Designing a minibinder against a cyanobacterial metal-binding protein

The target is a metal-binding protein from Cyanobacteriota: MTQTTLFVCSLCRFSKDEASRDGISGGQHLINQLHQFLTDSGLQDVVRLEPLRCMAGCSHPCNVSLAAPGKLTFVLSQISPTEGAKAVSAFCQQYATSPDGKVPYSERPNSVREATAFVLPPLPTDAPTR

The starting binder, our first template, is: DKQIKQMLKILRKIAKRAKKENKESYRFVKLVIRYYEAAEEGNRKKVKRMKRRAIRAFEKMKDYNFTLTIIYYRLRQ

Here is the predicted structure of the unmutated complex.
């Protein structure tokens, strides 16, 4: 059984001019919304939400990644901290049900397509593939 | 093999950017490249050695971006 992990940078700003609202960073706001969408969609036991503290300041909020052993890894940038959670959550559903993490480009949410910076192949295994 | 070649292309782009930023990031990415090259060669001892070296290199870094962090977390698994 393959564990899907959704990585989110917790240090992202809301914008260049706004680091936080009510004491919560843009990244933490996105994390809170994702937690709610995943729970409401019944995905809370399928997708593990993992906050990351990247040290190179985020001038382009927000960075998100979706990964699982043996699957493609998506690295997304510039996900809106206020508007992006729904699309990312929908993509989590698609990704989790895909055995190799491939989701046809036309089926991906538009904002996920626009935010995709890298699609990384799976790690090589210790054992040779045939 | 095709996936290894794809990843090496991506890593070489990341290495070029890292070289302009700081030498610790560049060193980490070069070790990851050597890891994938060893996997392409089928050299299992070198794969394990480069993986360990890459992990150690990242853990000594003070400044790293989100993408390098994701690459590191994949190696730790």
């Amino acid at each position: 059984m393959t564990q899907t992990t959704l990585f989110v940078c917790s240090l992202c700003r809301f914008s260049k001019d706004e680091a936080s609202r009510d004491g919560i960073s843009g990244g933490q706001h996105l994390i809170n919304q994702l937690h709610q969408f995943l729970t409401d969609s019944g995905l809370q036991d399928v997708v593990r939400l993992e906050p990351l503290r990247c040290m190179a300041g985020c001038s382009h909020p927000c960075n998100v990644s979706l990964a699982a052993p043996g699957k493609l890894t998506f690295v997304l940038s510039q996900i809106s901290p206020t508007e992006g959670a729904k699309a990312v959550s929908a993509f989590c559903q698609q990704y989790a049900t895909s055995p190799d993490g491939k989701v046809p480009y036309s089926e991906r949410p538009n904002s996920v397509r626009e935010a995709t910076a890298f699609v990384l192949p799976p790690l090589p295994t210790d054992a040779p593939t045939r | 093999d095709k996936q290894i070649k794809q990843m090496l292309k991506i890593l070489r782009k990341i290495a070029k950017r890292a070289k302009k930023e700081n030498k610790e990031s560049y060193r980490f990415v070069k070790l990851v490249i050597r890891y994938y090259e060893a996997a392409e060669e089928g050299n299992r001892k070198k794969v394990k050695r480069m993986k360990r070296r890459a992990i150690r290199a990242f853990e000594k870094m003070k400044d790293y971006n989100f993408t390098l962090t994701i690459i590191y977390y994949r190696l730790r698994q």

All structures and binding effects here are computed, and none is measured.

The first design puts alanine in place of the binder's Ser25 and Leu68, both out of contact, and histidine in place of Arg74. That arginine, on helix 4, lies against target Thr73, Leu120 and Leu123 and hydrogen-bonds to Thr73 and the Pro121 backbone. I read the prediction as a loss for binding. His74 keeps only Leu123, so its shorter reach is a likely cause, though the alanines may contribute.

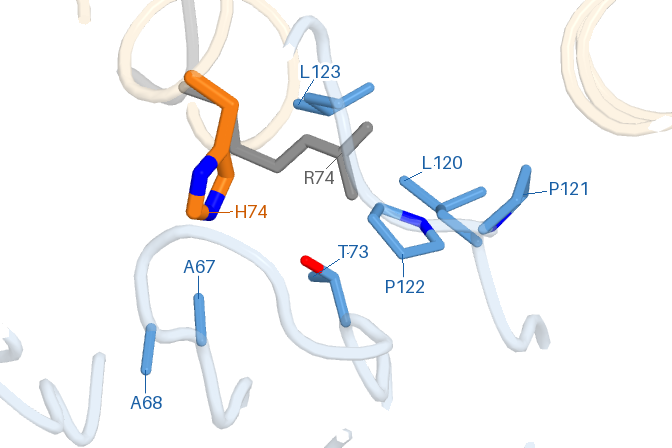
Histidine (orange) in place of Arg74 (gray), with target residues including Thr73, Leu120 and Leu123 (blue). Only one of the repeated predictions is pictured each time, with dashes for its possible hydrogen bonds; the text counts only contacts that most of the models share.

Next come glutamate in place of that same Arg74 and proline in place of Leu75, which grazes target Leu123. The pair strongly disfavors predicted binding. No reliable bound arrangement emerges, so contacts cannot explain why. Proline may disrupt helix 4, and the reversed charge may also hurt.

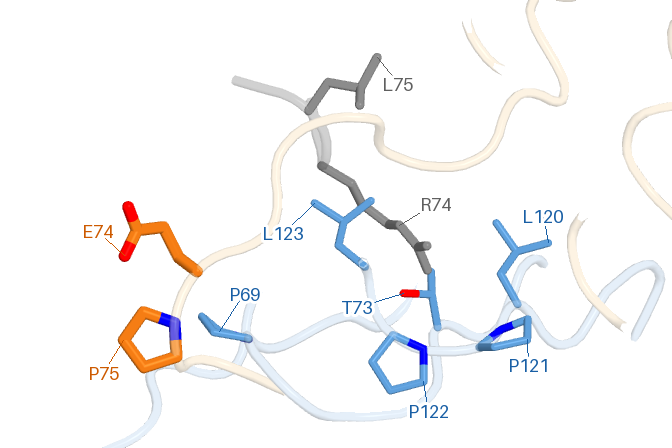
Glutamate in place of Arg74 and proline in place of Leu75, overlaid on the template's pose near target Thr73, Leu120 and Leu123.

Another design has arginine in place of Lys46, which has no lasting contact, and serine in place of Asn65, which brushes target Cys54 and Ala56. The computed effect is roughly null. The serine still skims Cys54 and the arginine stays free, suggesting that little is at stake in either swap.

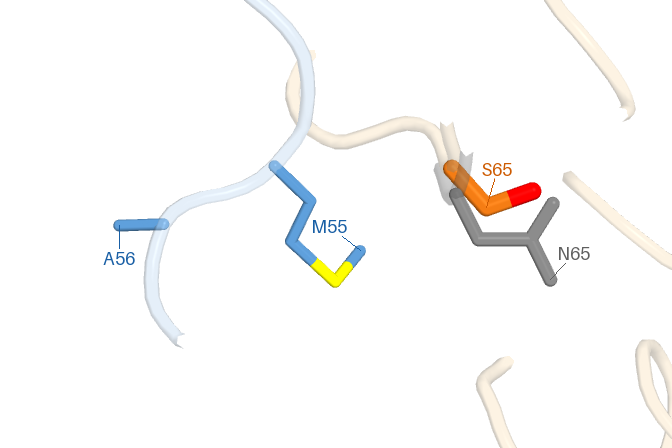
Serine in place of Asn65, near target Met55 and Ala56.

Now phenylalanine goes in place of both Tyr36 and Arg44, and methionine in place of Gln77. Tyr36 rests on target Pro124, while Arg44 lightly meets target residues 126 to 128 and Gln77 grazes Pro69. The predicted outcome is a decline. Yet contacts grow: Phe36 adds target Leu123, Phe44 meets Asp126, and Met77 reaches Phe7 and Ala67 through Pro69. Perhaps an oily ring suits acidic Asp126 poorly, or perhaps it matters that binder Arg74 loses Leu120.

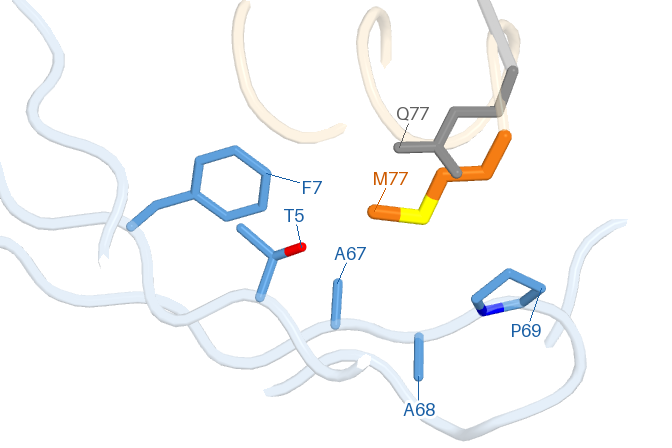
Methionine in place of Gln77, near target Phe7, Ala67, Ala68 and Pro69.

The fifth design has phenylalanine in place of Tyr64 and leucine in place of Phe66. Tyr64 touches target Met55 and shares a backbone hydrogen bond with Ala56, while Phe66 nestles among target residues including Phe7, Cys9, Leu52, Cys54 and Val75. As modelled, this is a loss. The backbone bond shifts to Met55, Leu66 misses Leu52, Cys54 and Val75, and binder helix 2 leaves target Pro124. Leucine may be too small for this hydrophobic patch.

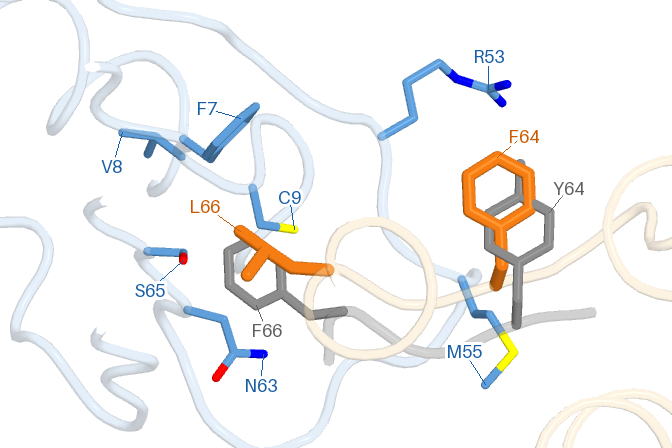
Leucine in place of Phe66 and phenylalanine in place of Tyr64, near target Phe7, Cys9 and Met55.

Methionine in place of Phe66 and tyrosine in place of Arg74 alter the binder's contacts with that patch and with target Thr73 and Leu120. Together they heavily disfavor computed binding. Met66 lacks target Cys54 and Val75, and Tyr74 turns toward Ala67 and Ala68, bonding to the latter's backbone. Binder helix 1 also loses some packing. Both new shapes may fit poorly, but their effects cannot be separated.

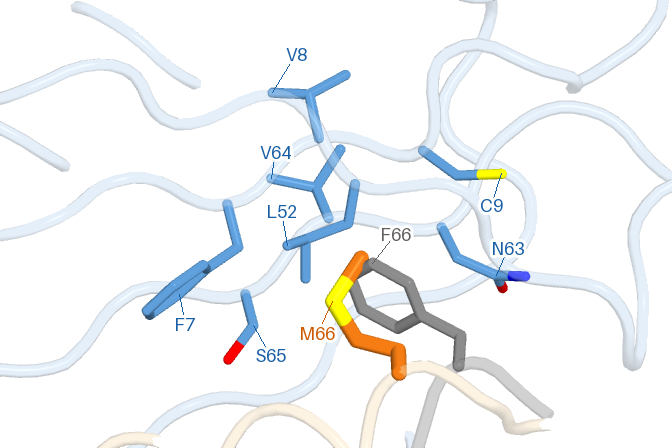
Methionine in place of Phe66, among target Phe7, Cys9, Leu52 and Ser65.

Arginine in place of Lys48 and glutamate in place of Asp63 change two residues with no stable target partner. Their predicted effect is about neutral. Glu63 just reaches target Ala56, and binder Arg44 picks up Pro128. Both substitutions preserve charge, which probably limits their impact.

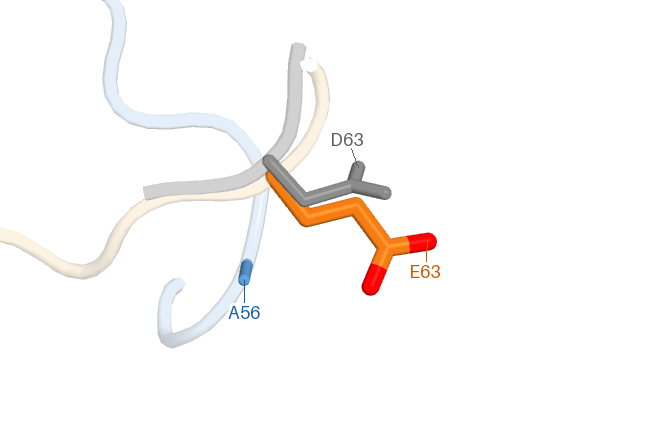
Glutamate in place of Asp63, near target Ala56.

The next design puts alanine in place of Met7 and methionine in place of both Tyr36 and Ile70. On the target, Met7 covers Leu120 and Pro121, Tyr36 meets Pro124, and Ile70 meets Phe7 and Ser65. The modelled outcome is a steep decline. Met36 adds target Leu123 and Met70 adds Val75, but binder residues 7 and 74 both lose Leu120. Uncovering that leucine may outweigh the additions.

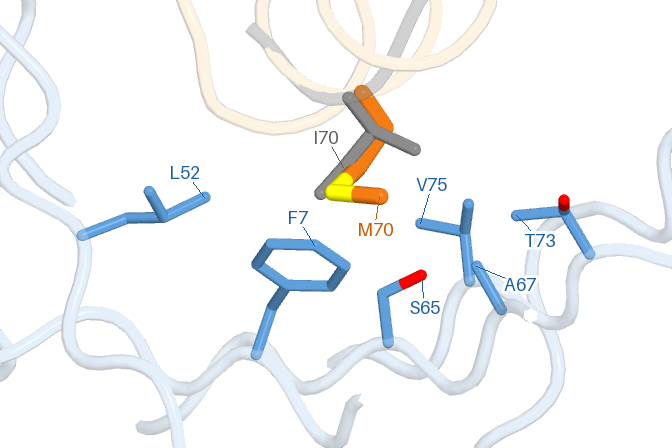
Methionine in place of Ile70, near target Phe7, Ser65 and Val75.

Two substitutions return together: glutamate in place of the unengaged Asp63, and phenylalanine in place of Tyr64, beside target Met55 and Ala56. I see a non-event for predicted binding. Phe64 keeps the packing and the backbone bond, so the hydroxyl looks dispensable. That points to Leu66 as the likely problem in the fifth design.

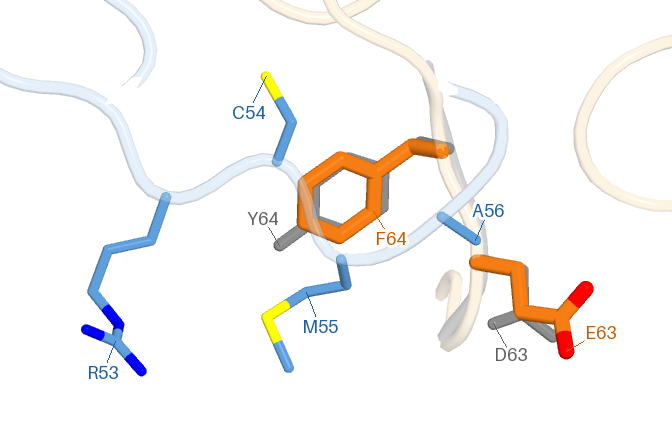
Phenylalanine in place of Tyr64 and glutamate in place of Asp63, near target Met55 and Ala56.

Valine in place of Gln3 and glycine in place of Tyr36 replace side chains resting on target Pro121 and Pro124, respectively. The combination is predicted to disfavor binding. Both contacts become faint, and binder Arg74 loses target Leu120 and its bond to Pro121. Despite some new contacts nearby, the smaller residues may support this loop less well, and glycine may loosen helix 2.

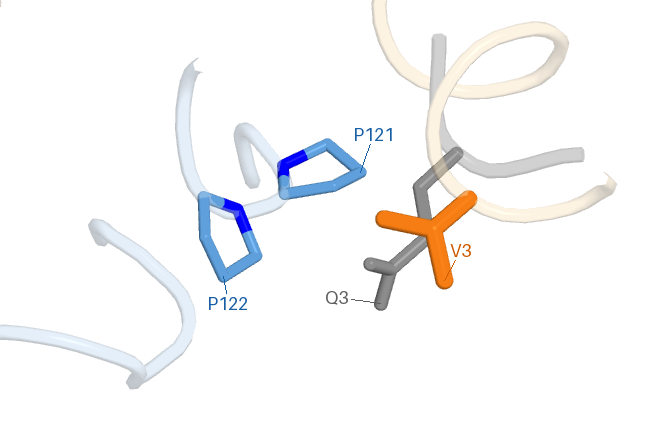
Valine in place of Gln3, near target Pro121 and Pro122.

Now aspartate goes in place of Gln3, beside target Pro121, and methionine in place of Arg74, the hydrogen-bond partner of target Thr73 and Pro121. The computed effect is favorable, and this design becomes the template. Asp3 retains Pro121, while Met74 lies against Thr73, Leu120 and Leu123 without either bond. A flexible, uncharged chain plausibly suits these leucines better than a charge or a ring, though Asp3 may share the credit.

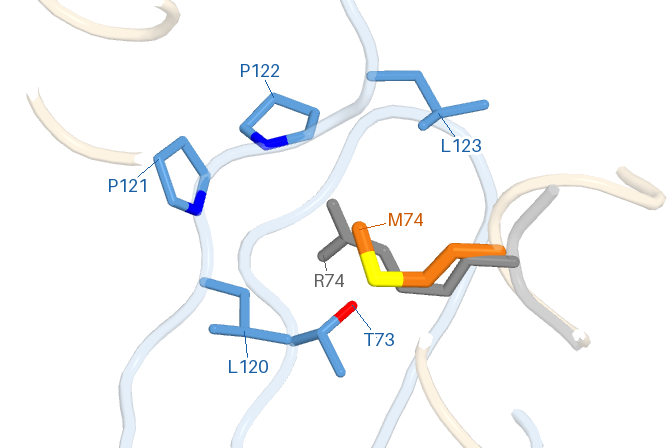
Methionine in place of Arg74, near target Thr73, Leu120 and Leu123.

The new template receives leucine in place of Met7, which covers target Leu120 and Pro121, and tyrosine in place of Gln77, now resting on Pro69. Predicted binding falls sharply. Leu7 trades Leu120 for Leu123, Tyr77 adds target Ala68, and binder Tyr35 loses Pro124. As with alanine at position 7, losing Leu120 is a plausible cause, although the bulky tyrosine could also hurt.

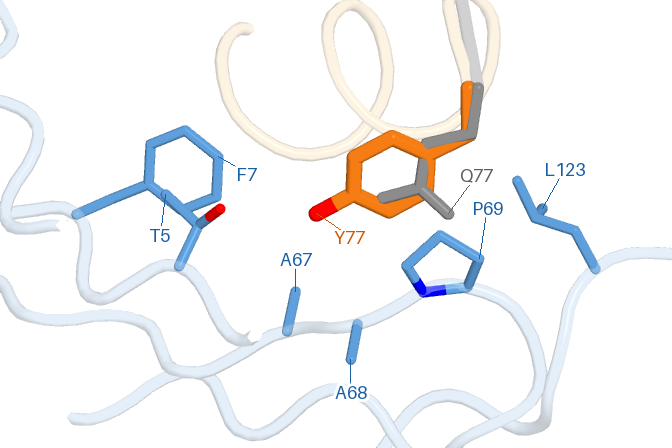
Tyrosine in place of Gln77, near target Ala68 and Pro69.

Next are alanine in place of Gln6, methionine in place of Val47 and proline in place of Tyr64. The old residues respectively touch target Pro121, graze Asp126 and bond to the Ala56 backbone. I read the computed result as a gain, and all three join the template. Each new residue makes only glancing contact, while binder Asp63 settles against target Met55. The contacts hardly explain the gain, though proline may stiffen the loop leading into helix 4.

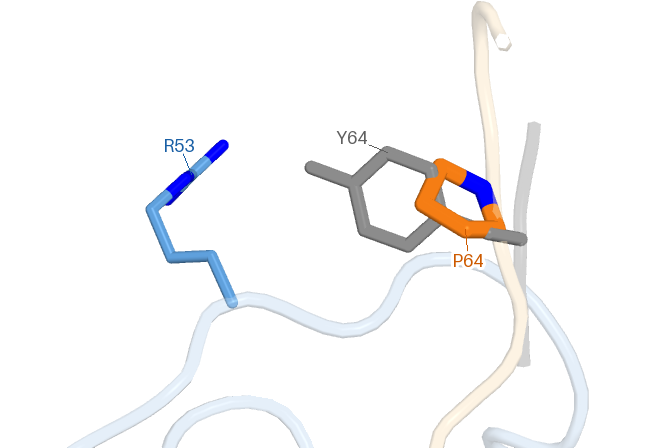
Proline in place of Tyr64, near target Arg53.

Arginine in place of both Ile33 and Lys48 changes positions that make no sustained contact. The influence on modelled binding is essentially neutral. Binder Lys13 gains target Phe118, but neither arginine engages the target, which probably explains the indifference.

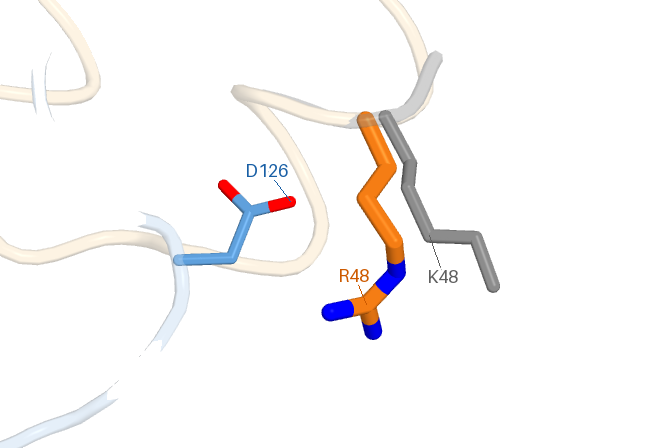
Arginine in place of Lys48, with target Asp126.

Another design has arginine in place of Glu59, which is off the interface, and glutamate in place of Asp63, against target Met55. The predicted effect is close to null. Arg59 stays free and Glu63 keeps Met55, so either acid seems to serve.

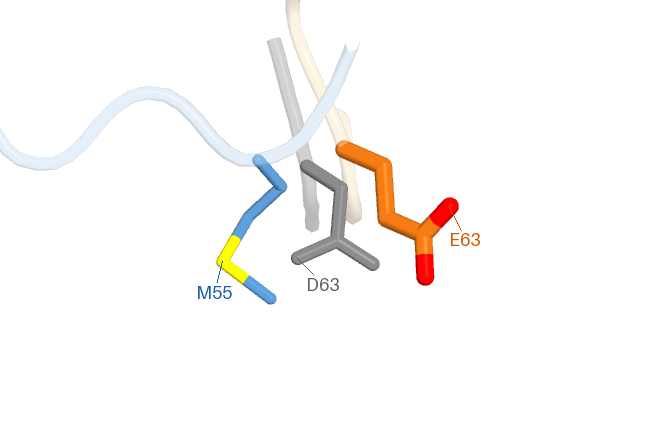
Glutamate in place of Asp63, beside target Met55.

Then come tyrosine in place of Ala39, lysine in place of Asp63 and valine in place of Ile71. The originals respectively meet target Pro124, meet Met55 and brush Leu120. The computed outcome is a decline. Tyr39 extends to target Ala127 and Pro128 and the other two keep their contacts, but binder Met74 loses Leu123. The larger ring may nudge the target loop out of position.

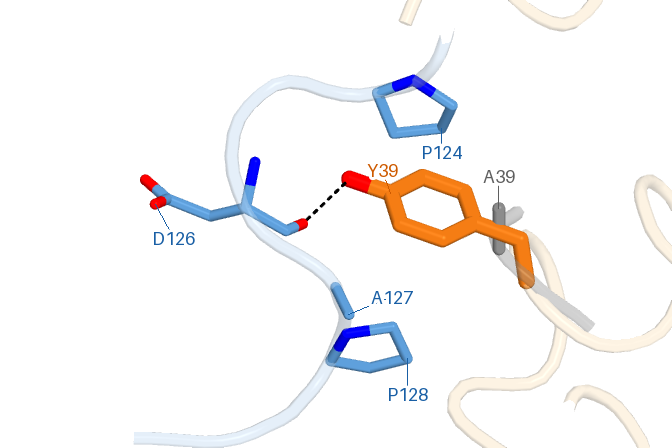
Tyrosine in place of Ala39, near target Pro124, Ala127 and Pro128.

The best design is the thirteenth, which carries Asp3, Ala6, Met47, Pro64 and Met74 and is predicted to bind far better than the start: DKDIKAMLKILRKIAKRAKKENKESYRFVKLVIRYYEAAEEGNRKKMKRMKRRAIRAFEKMKDPNFTLTIIYYMLRQ

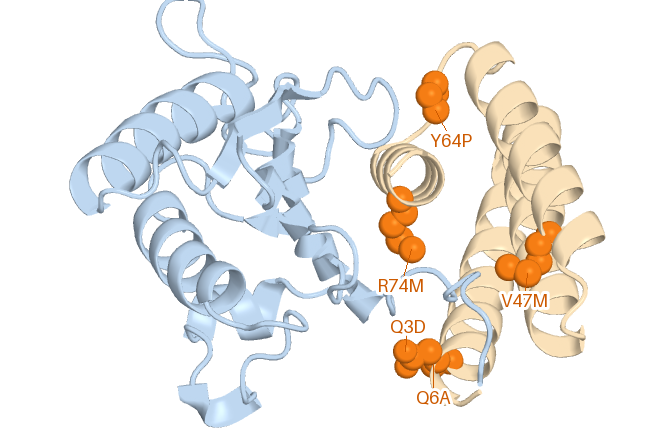
The final complex, with the target pale blue, the binder pale orange and the side chains that differ from the start as orange spheres.

The predictions favor a largely hydrophobic grip on this target. On its strands, they favor an aromatic ring at binder position 66, with Ile70 and Tyr73 alongside it against target Phe7. Binder Ile10, Ile14 and Thr67 cover target Phe118, and flexible methionines at positions 7 and 74 cover Leu120. Around target Pro124, the preferred arrangement is binder Ile4, Tyr35, Tyr36 and a small Ala39. The binder's loop at positions 63 to 65 is more tolerant and accepts proline at 64.

Because the substitutions come in groups, single-position lessons remain inferences. Still, the predictions argue against replacing Phe66 or Met7 with smaller or branched side chains, placing a ring or charge at 74, or putting proline or glycine into the contacting helices. They favor keeping target Leu120 and Leu123 covered over collecting extra contacts at the rim.